Researcher: The target is a DUF4288 domain-containing protein from Xanthomonadales: MNNFIFHTYMVGRYYPEREDVWEENIRIYKAVSLEAARSRAMVDATADEIVYQTADGYELSWKVYSISLIKELIDDALDGVEVFSRSLLNNEAKSLQRKIEP

The starting binder is a nanobody: QVQLVESGGGSVQPGGSLRLSCVVSGYSISDLAIGWFRQVPGKGLEWVSGIAPRIDVIYYADSVKGRFTISQDNAKNTVYLQMNSLKPEDTAMYYCAARFGFRPRIELMEYWGKGTQVTVSS

The two are predicted to dock like this:
């Protein structure tokens, strides 16, 4: 069996409408095939969907937006192995870093 | 690691008020989803309220809406649950829990406090 690394985006949509909110996660699946791993990833992501009522009178609905394979790892030795990388433009990187406070 | 410590539980009469505190250490609450959960003996955990500070969203279960208020103090890295108009049905062990992300869903919570008892009786 191989390890399959999946990237999931969840989107939170409001009713009445307001700006969407987002969450991403990365999960590892040990499976006999890519198809088996993807099926499990879809089941888990769908099970994570939920609807909340917000204090300010909105309904916030969290749904799966996308599920993508990042990579397949043939070996169980994971020490020092890169499982995810992403290119960022300068403004994107600075936006993320500006949220880090002492 | 992320640690959570609840306090503020106790005994009150019906109609009374209590304020629970959840002090978080090891990580900033501004990037966490934090929830309050409660357990009546012999029953499963019930979600009560949640907060996702980064997206400025607060959530309440229908059973506590209008009576309970969740709030935060980022300087003290603390989340509060103000409980007003308490009923005997609110008697439970109350836990705060945290996860990375925005959804304070019980199945996703990564870190749990040890709980604080709330008892509402005459």
């Amino acid at each position: 069996m191989n390890n399959f690394i999946f990237h999931t985006y969840m989107v939170g949509r409001y009713y009445p409408e307001r700006e969407d909110v987002w969450e991403e996660n990365i999960r590892i699946y040990k499976a006999v095939s890519l198809e088996a791993a993807r099926s499990r990833a879809m089941v888990d992501a769908t099970a994570d969907e939920i609807v909340y009522q917000t204090a300010d009178g909105y309904e916030l609905s969290w749904k799966v937006y996308s599920i993508s394979l990042i990579k397949e790892l043939i070996d169980d030795a994971l020490d020092g192995v890169e499982v995810f990388s992403r290119s960022l433009l300068n403004n994107e990187a600075k936006s993320l870093q500006r949220k880090i406070e002492p | 690691q992320v640690q959570l410590v609840e306090s503020g539980g106790g005994s009150v009469q019906p109609g009374g008020s209590l304020r629970l505190s959840c002090v978080v250490s090891g990580y900033s609450i501004s990037d966490l989803a934090i929830g309050w959960f409660r357990q009546v003996p012999g029953k499963g955990l019930e979600w009560v309220s949640g907060i996702a500070p980064r997206i400025d969203v607060i959530y309440y279960a229908d059973s506590v809406k209008g009576r309970f208020t969740i709030s935060q103090d980022n300087a003290k890295n603390t989340v509060y649950l103000q409980m007003n108009s308490l009923k005997p049905e609110d008697t439970a062990m109350y836990y705060c829990a945290a996860r990375f992300g925005f959804r304070p869903r019980i199945e996703l919570m990564e870190y749990w406090g040890k709980g604080t008892q709330v008892t509402v009786s005459s």

Where do they meet?

Modeller: Every structure and binding effect here is computed, not measured. Numbering is sequential along each chain, without an antibody scheme. The binder's CDR2 lies against target V21, Y52, T54, A55 and L60. Its CDR3 covers target M10, W22, Y52 and W62, and pairs arginines with the target's acidic E23 and D48.

Researcher: Does the G101W mutant bind less well than the starting design?

Modeller: No, about as well, by prediction. The CDR3 glycine grazes target E23, while tryptophan rests against target R98 without evident benefit. Glycine stays.

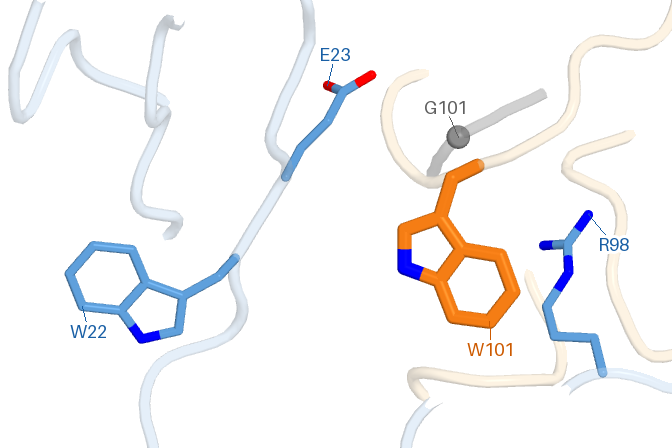
G101W near target W22, E23 and R98, with the old residue gray, the new orange and the target blue. Each close-up shows one of several predicted models, with close polar atoms joined by dashes; the discussion ignores those that don't recur across predictions.

Researcher: I58P with Y59H: keep or toss?

Modeller: Toss; predicted binding worsens, with no reliable pose. In CDR2, I58 makes a backbone hydrogen bond with target A55, and Y59 contacts target Y52 and L60. Proline may disrupt that backbone pairing, though this mutant doesn't separate the edits.

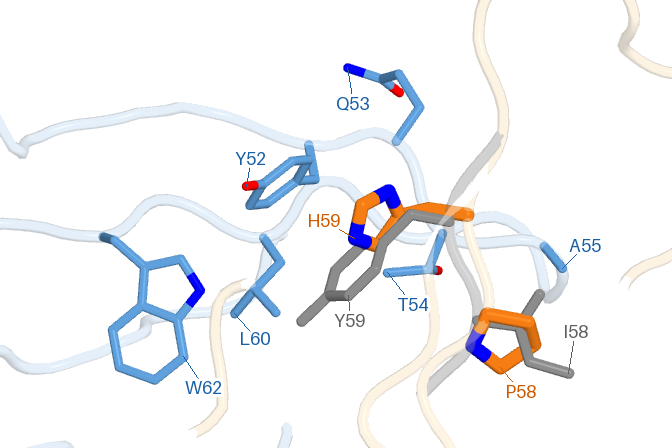
I58P and Y59H laid onto the earlier pose, near target Y52, A55 and L60.

Researcher: What are I55L, Y59W and R99F likely to do to binding?

Modeller: Likely diminish it; no dependable pose is predicted. Binder I55 touches target V21, and binder R99 pairs with target E23. Losing that salt bridge or crowding target Y52 with tryptophan could be responsible.

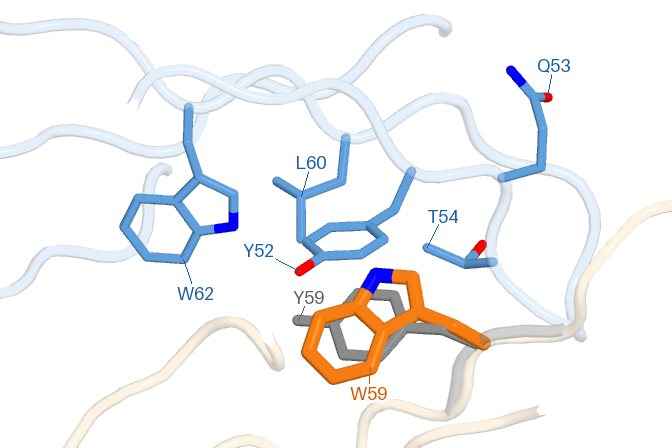
Y59W laid onto the earlier pose, near target Y52 and L60.

Researcher: I need at least a match for the best design so far. Does V57W with F102Q and R103H clear that bar?

Modeller: No, it is predicted to fall short, and its placement is uncertain. Binder V57 contacts target T54, while binder F102 and R103 both cover target W62. The edits may crowd the first spot and uncover the second.

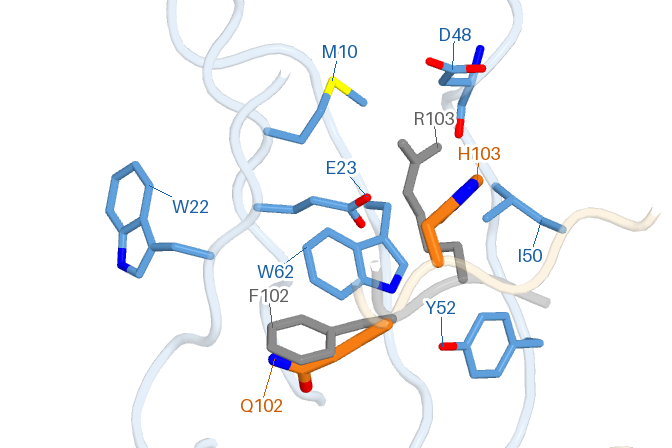
F102Q and R103H near target W22, E23 and W62.

Researcher: Could I55V with R103G give a tighter hold?

Modeller: No, a looser one is expected, with no trustworthy pose. Valine shortens the side chain beside target V21. Glycine cannot reproduce arginine's packing against target M10, Y52 and W62 or its salt bridge to E23, a plausible cost.

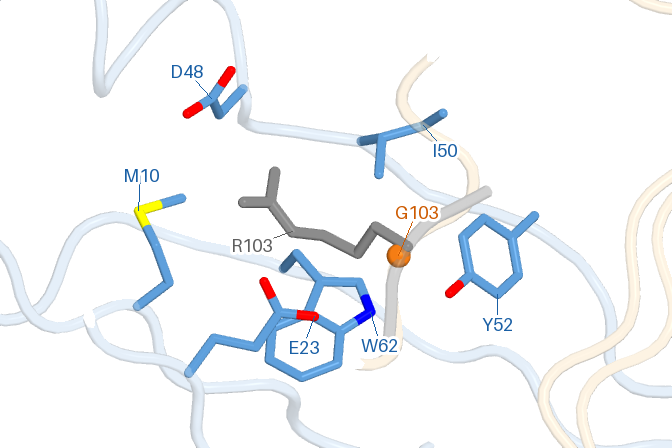
R103G near target M10, E23 and W62.

Researcher: Does G101S with R105M bind less well than the best design so far?

Modeller: No, about as well in the prediction, so neither edit is kept. Serine hydrogen-bonds to target E23. Methionine still lies against target D48 and I50, but loses arginine's salt bridge and hydrogen bonds, and binder F102 and P104 lose contacts too. Gains and losses may cancel.

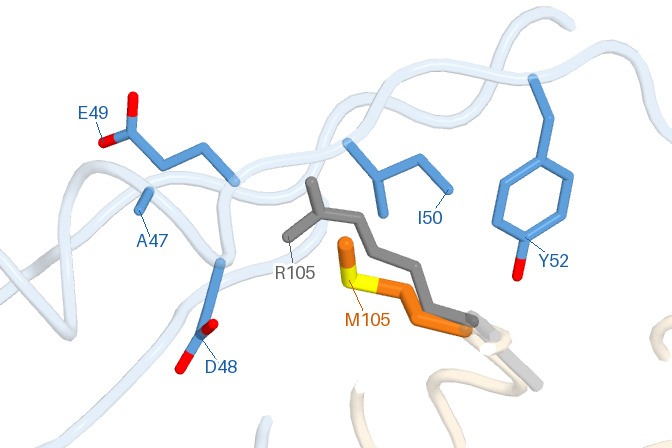
R105M near target A47, D48 and I50.

Researcher: Y59E with R103K: keep or toss?

Modeller: Toss; computed binding worsens, and the pose is unresolved. Glutamate puts charge where a ring met target Y52 and L60. Lysine stays positive but may not span target E23 and the D48 backbone as arginine does.

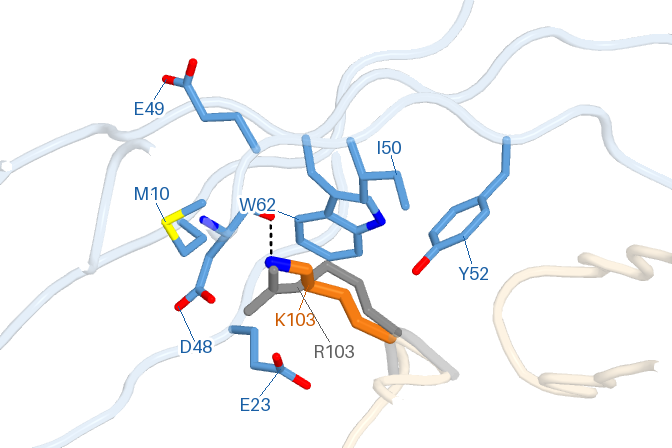
R103K near target E23, D48 and W62.

Researcher: What are I55V, Y59L and F102L likely to do?

Modeller: Likely diminish binding, with no convincing pose predicted. All three side chains shrink, which could loosen packing against target V21, Y52 and the W22 and W62 rings.

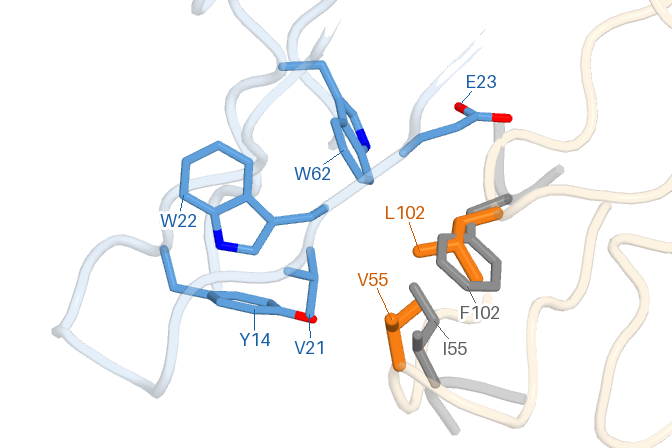
F102L and I55V near target V21, W22 and W62.

Researcher: Does V57R with P104V at least match the best design so far?

Modeller: No, it falls short in the prediction and finds no clear placement. Binder V57 rests on target T54, and binder P104 on target Y52. A bulky charge in CDR2 or a less rigid CDR3 might be the cause.

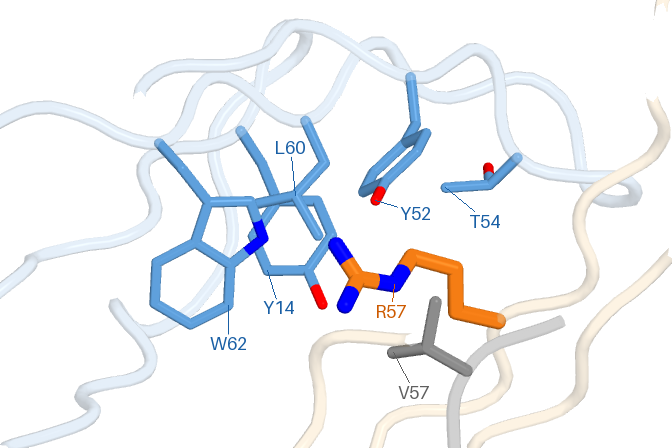
V57R near target Y52, T54 and L60.

Researcher: Could Y59H alone tighten the hold?

Modeller: Yes, a tighter hold is predicted, making this the best design so far. Histidine retains target Y52 but leaves L60, and binder P104 gains target I50. Other contacts vanish, so the gain isn't clearly explained. It does point to proline as the problem when I58P accompanies this edit.

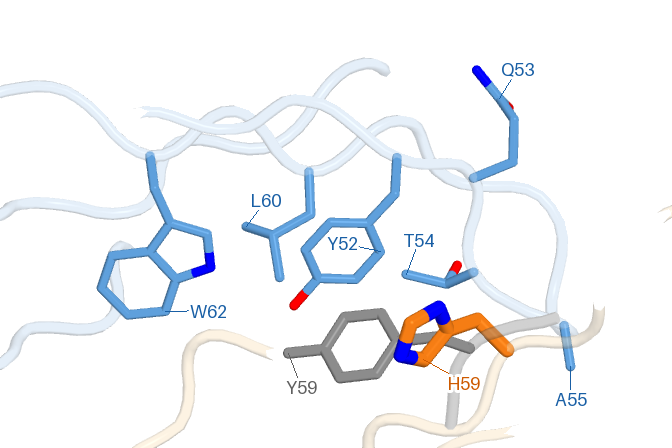
Y59H near target Y52, T54 and L60.

Researcher: Does adding E107Q make it bind less well?

Modeller: No, predicted binding is similar. Neither residue at this CDR3 position touches the target consistently, and glutamate stays.

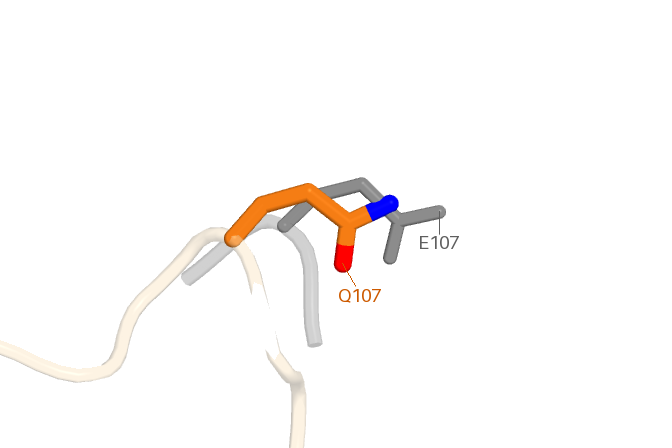
E107Q, with no target residue close enough to draw.

Researcher: F102N with E107Q: keep or toss?

Modeller: Keep both; modelled binding improves. Asparagine trades ring packing against target W22 for a hydrogen bond to its backbone, preserving the contacts with target E23 and W62. Glutamine just brushes target D48. Since E107Q alone is neutral, F102N probably contributes, though they may cooperate.

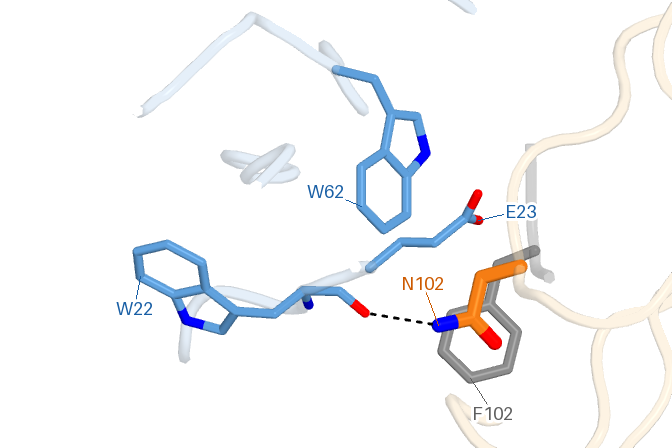
F102N near target W22, E23 and W62.

Researcher: What are D31N and R103I likely to do?

Modeller: Likely enhance binding, by prediction, so both carry forward. In CDR1, N31 skims target K99, where aspartate makes no lasting contact. Isoleucine gives up the salt bridge to target E23 and the bond to D48, yet keeps the backbone bond to E23 and packing against M10, E23 and W62. Binder Q107 also bonds to the target's A47 backbone. Packing may matter more than charge at 103.

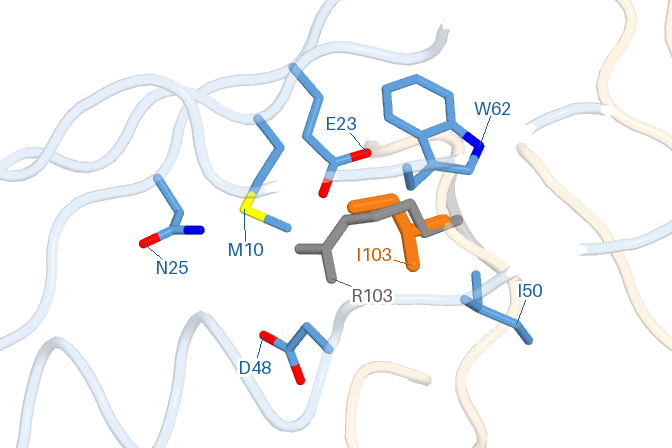
R103I near target M10, E23 and W62.

Researcher: I need something at least that good. Does H59F with L108W qualify?

Modeller: No, it is predicted to fall far short. Phenylalanine, like histidine, contacts target Y52. In CDR3, L108 rests on target D48; tryptophan hydrogen-bonds to it and reaches target R27 and D44. However, binder Q107 loses its bonds to target A47 and D48, binder P104 leaves target I50, and binder R99 nears the like-charged target R27. Added bulk may displace the loop.

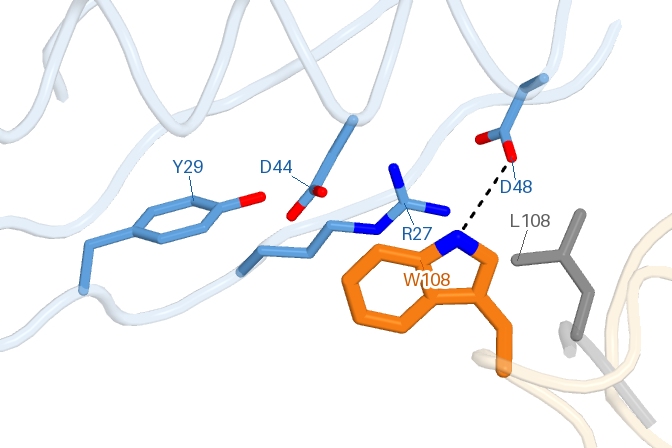
L108W near target R27, D44 and D48.

Researcher: Could I103K with P104V give a tighter hold?

Modeller: No, the computed hold is looser. Lysine restores a salt bridge to target E23 but loses M10. Valine makes a backbone hydrogen bond to target Y52 but loses proline's packing against I50 and Y52. The polar gains apparently don't repay the lost packing.

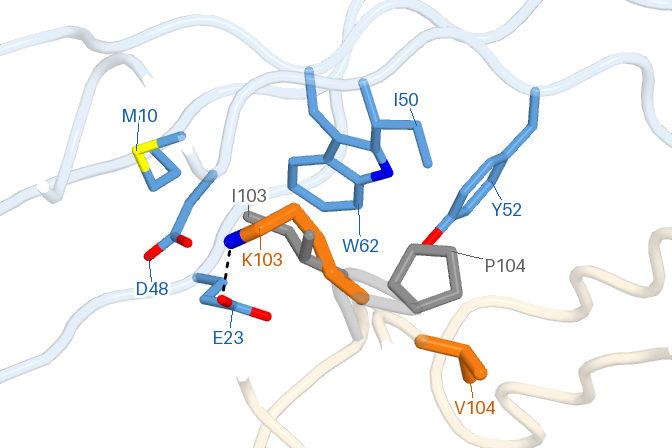
I103K and P104V near target M10, E23, I50 and Y52.

Researcher: Does the mutant with N31D, H59G and N102Y bind less well than the best design so far?

Modeller: No, it is predicted to bind better, and all three edits stay. The restored D31 has no lasting target contact. Tyrosine regains ring packing against target W22 while retaining E23 and W62. Glycine hardly reaches target Y52, but binder W47 and V57 now settle against that ring, and V57 also meets target L60. Removing histidine may make room for them, though no edit is isolated.

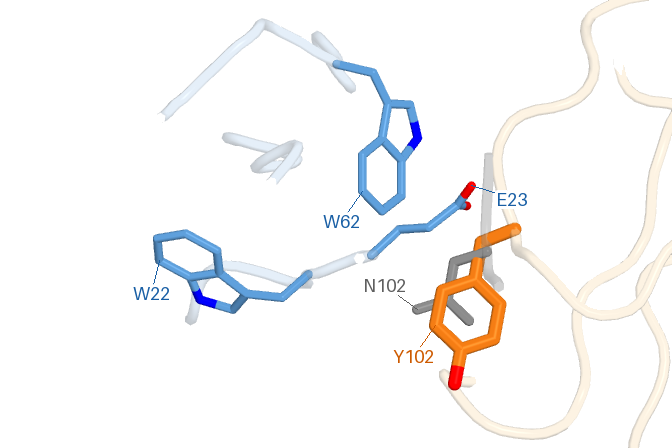
N102Y near target W22, E23 and W62.

Researcher: R99N with I103W: keep or toss?

Modeller: Toss; predicted binding worsens greatly, leaving no credible pose. Asparagine cannot keep the salt bridge to target E23, and tryptophan may overfill isoleucine's place between target M10, E23 and W62.

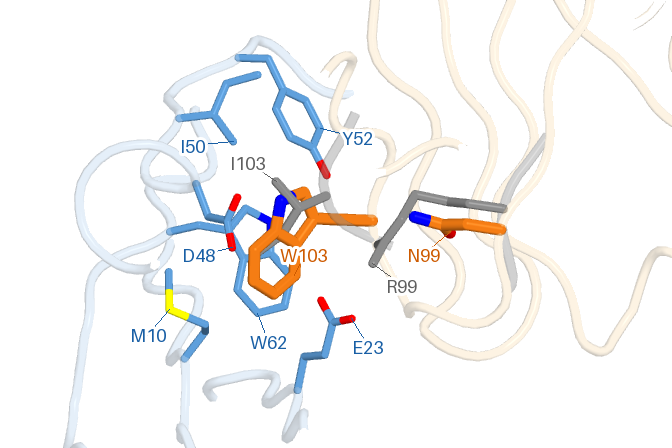
I103W and R99N near target M10, E23 and W62.

Researcher: Which design is best overall?

Modeller: The one carrying Y59G, F102Y, R103I and E107Q relative to the start: QVQLVESGGGSVQPGGSLRLSCVVSGYSISDLAIGWFRQVPGKGLEWVSGIAPRIDVIGYADSVKGRFTISQDNAKNTVYLQMNSLKPEDTAMYYCAARFGYIPRIQLMEYWGKGTQVTVSS

Its predicted binding is far better than the starting design's, with moderate confidence in the interface.

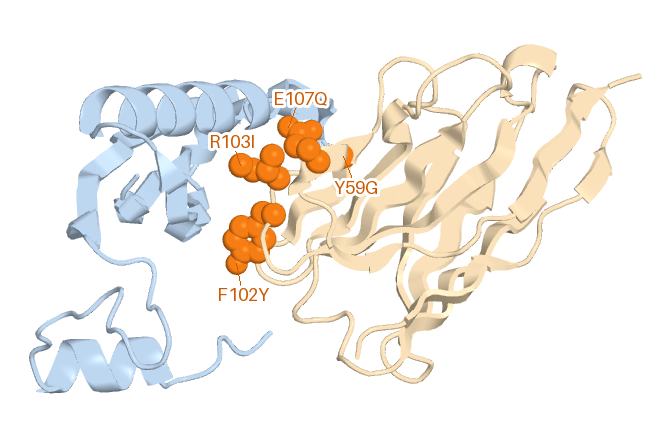
The final complex, target pale blue and binder pale orange, with side chains that differ from the start as orange spheres.

Researcher: What does this target want from a binder?

Modeller: The predictions favor snug packing supported by backbone hydrogen bonds. In CDR3, they favor tyrosine at 102 against target W22 and W62, although asparagine also serves; isoleucine at 103 against target M10 and W62; and proline at 104 against target I50 and Y52. Around these, binder R99 pairs with target E23, while binder R105, Q107 and L108 engage the target helix around D48.

In CDR2, they favor glycine at 59, with binder V57 and framework W47 covering target Y52. Binder I58 and Y60 pair backbones with target A55 and Q53, respectively.

They disfavor mutants with proline at 58, valine at 104, no arginine at 99, or tryptophan at 59, 103 or 108. Each of those warnings comes from combined edits, so individual blame remains uncertain.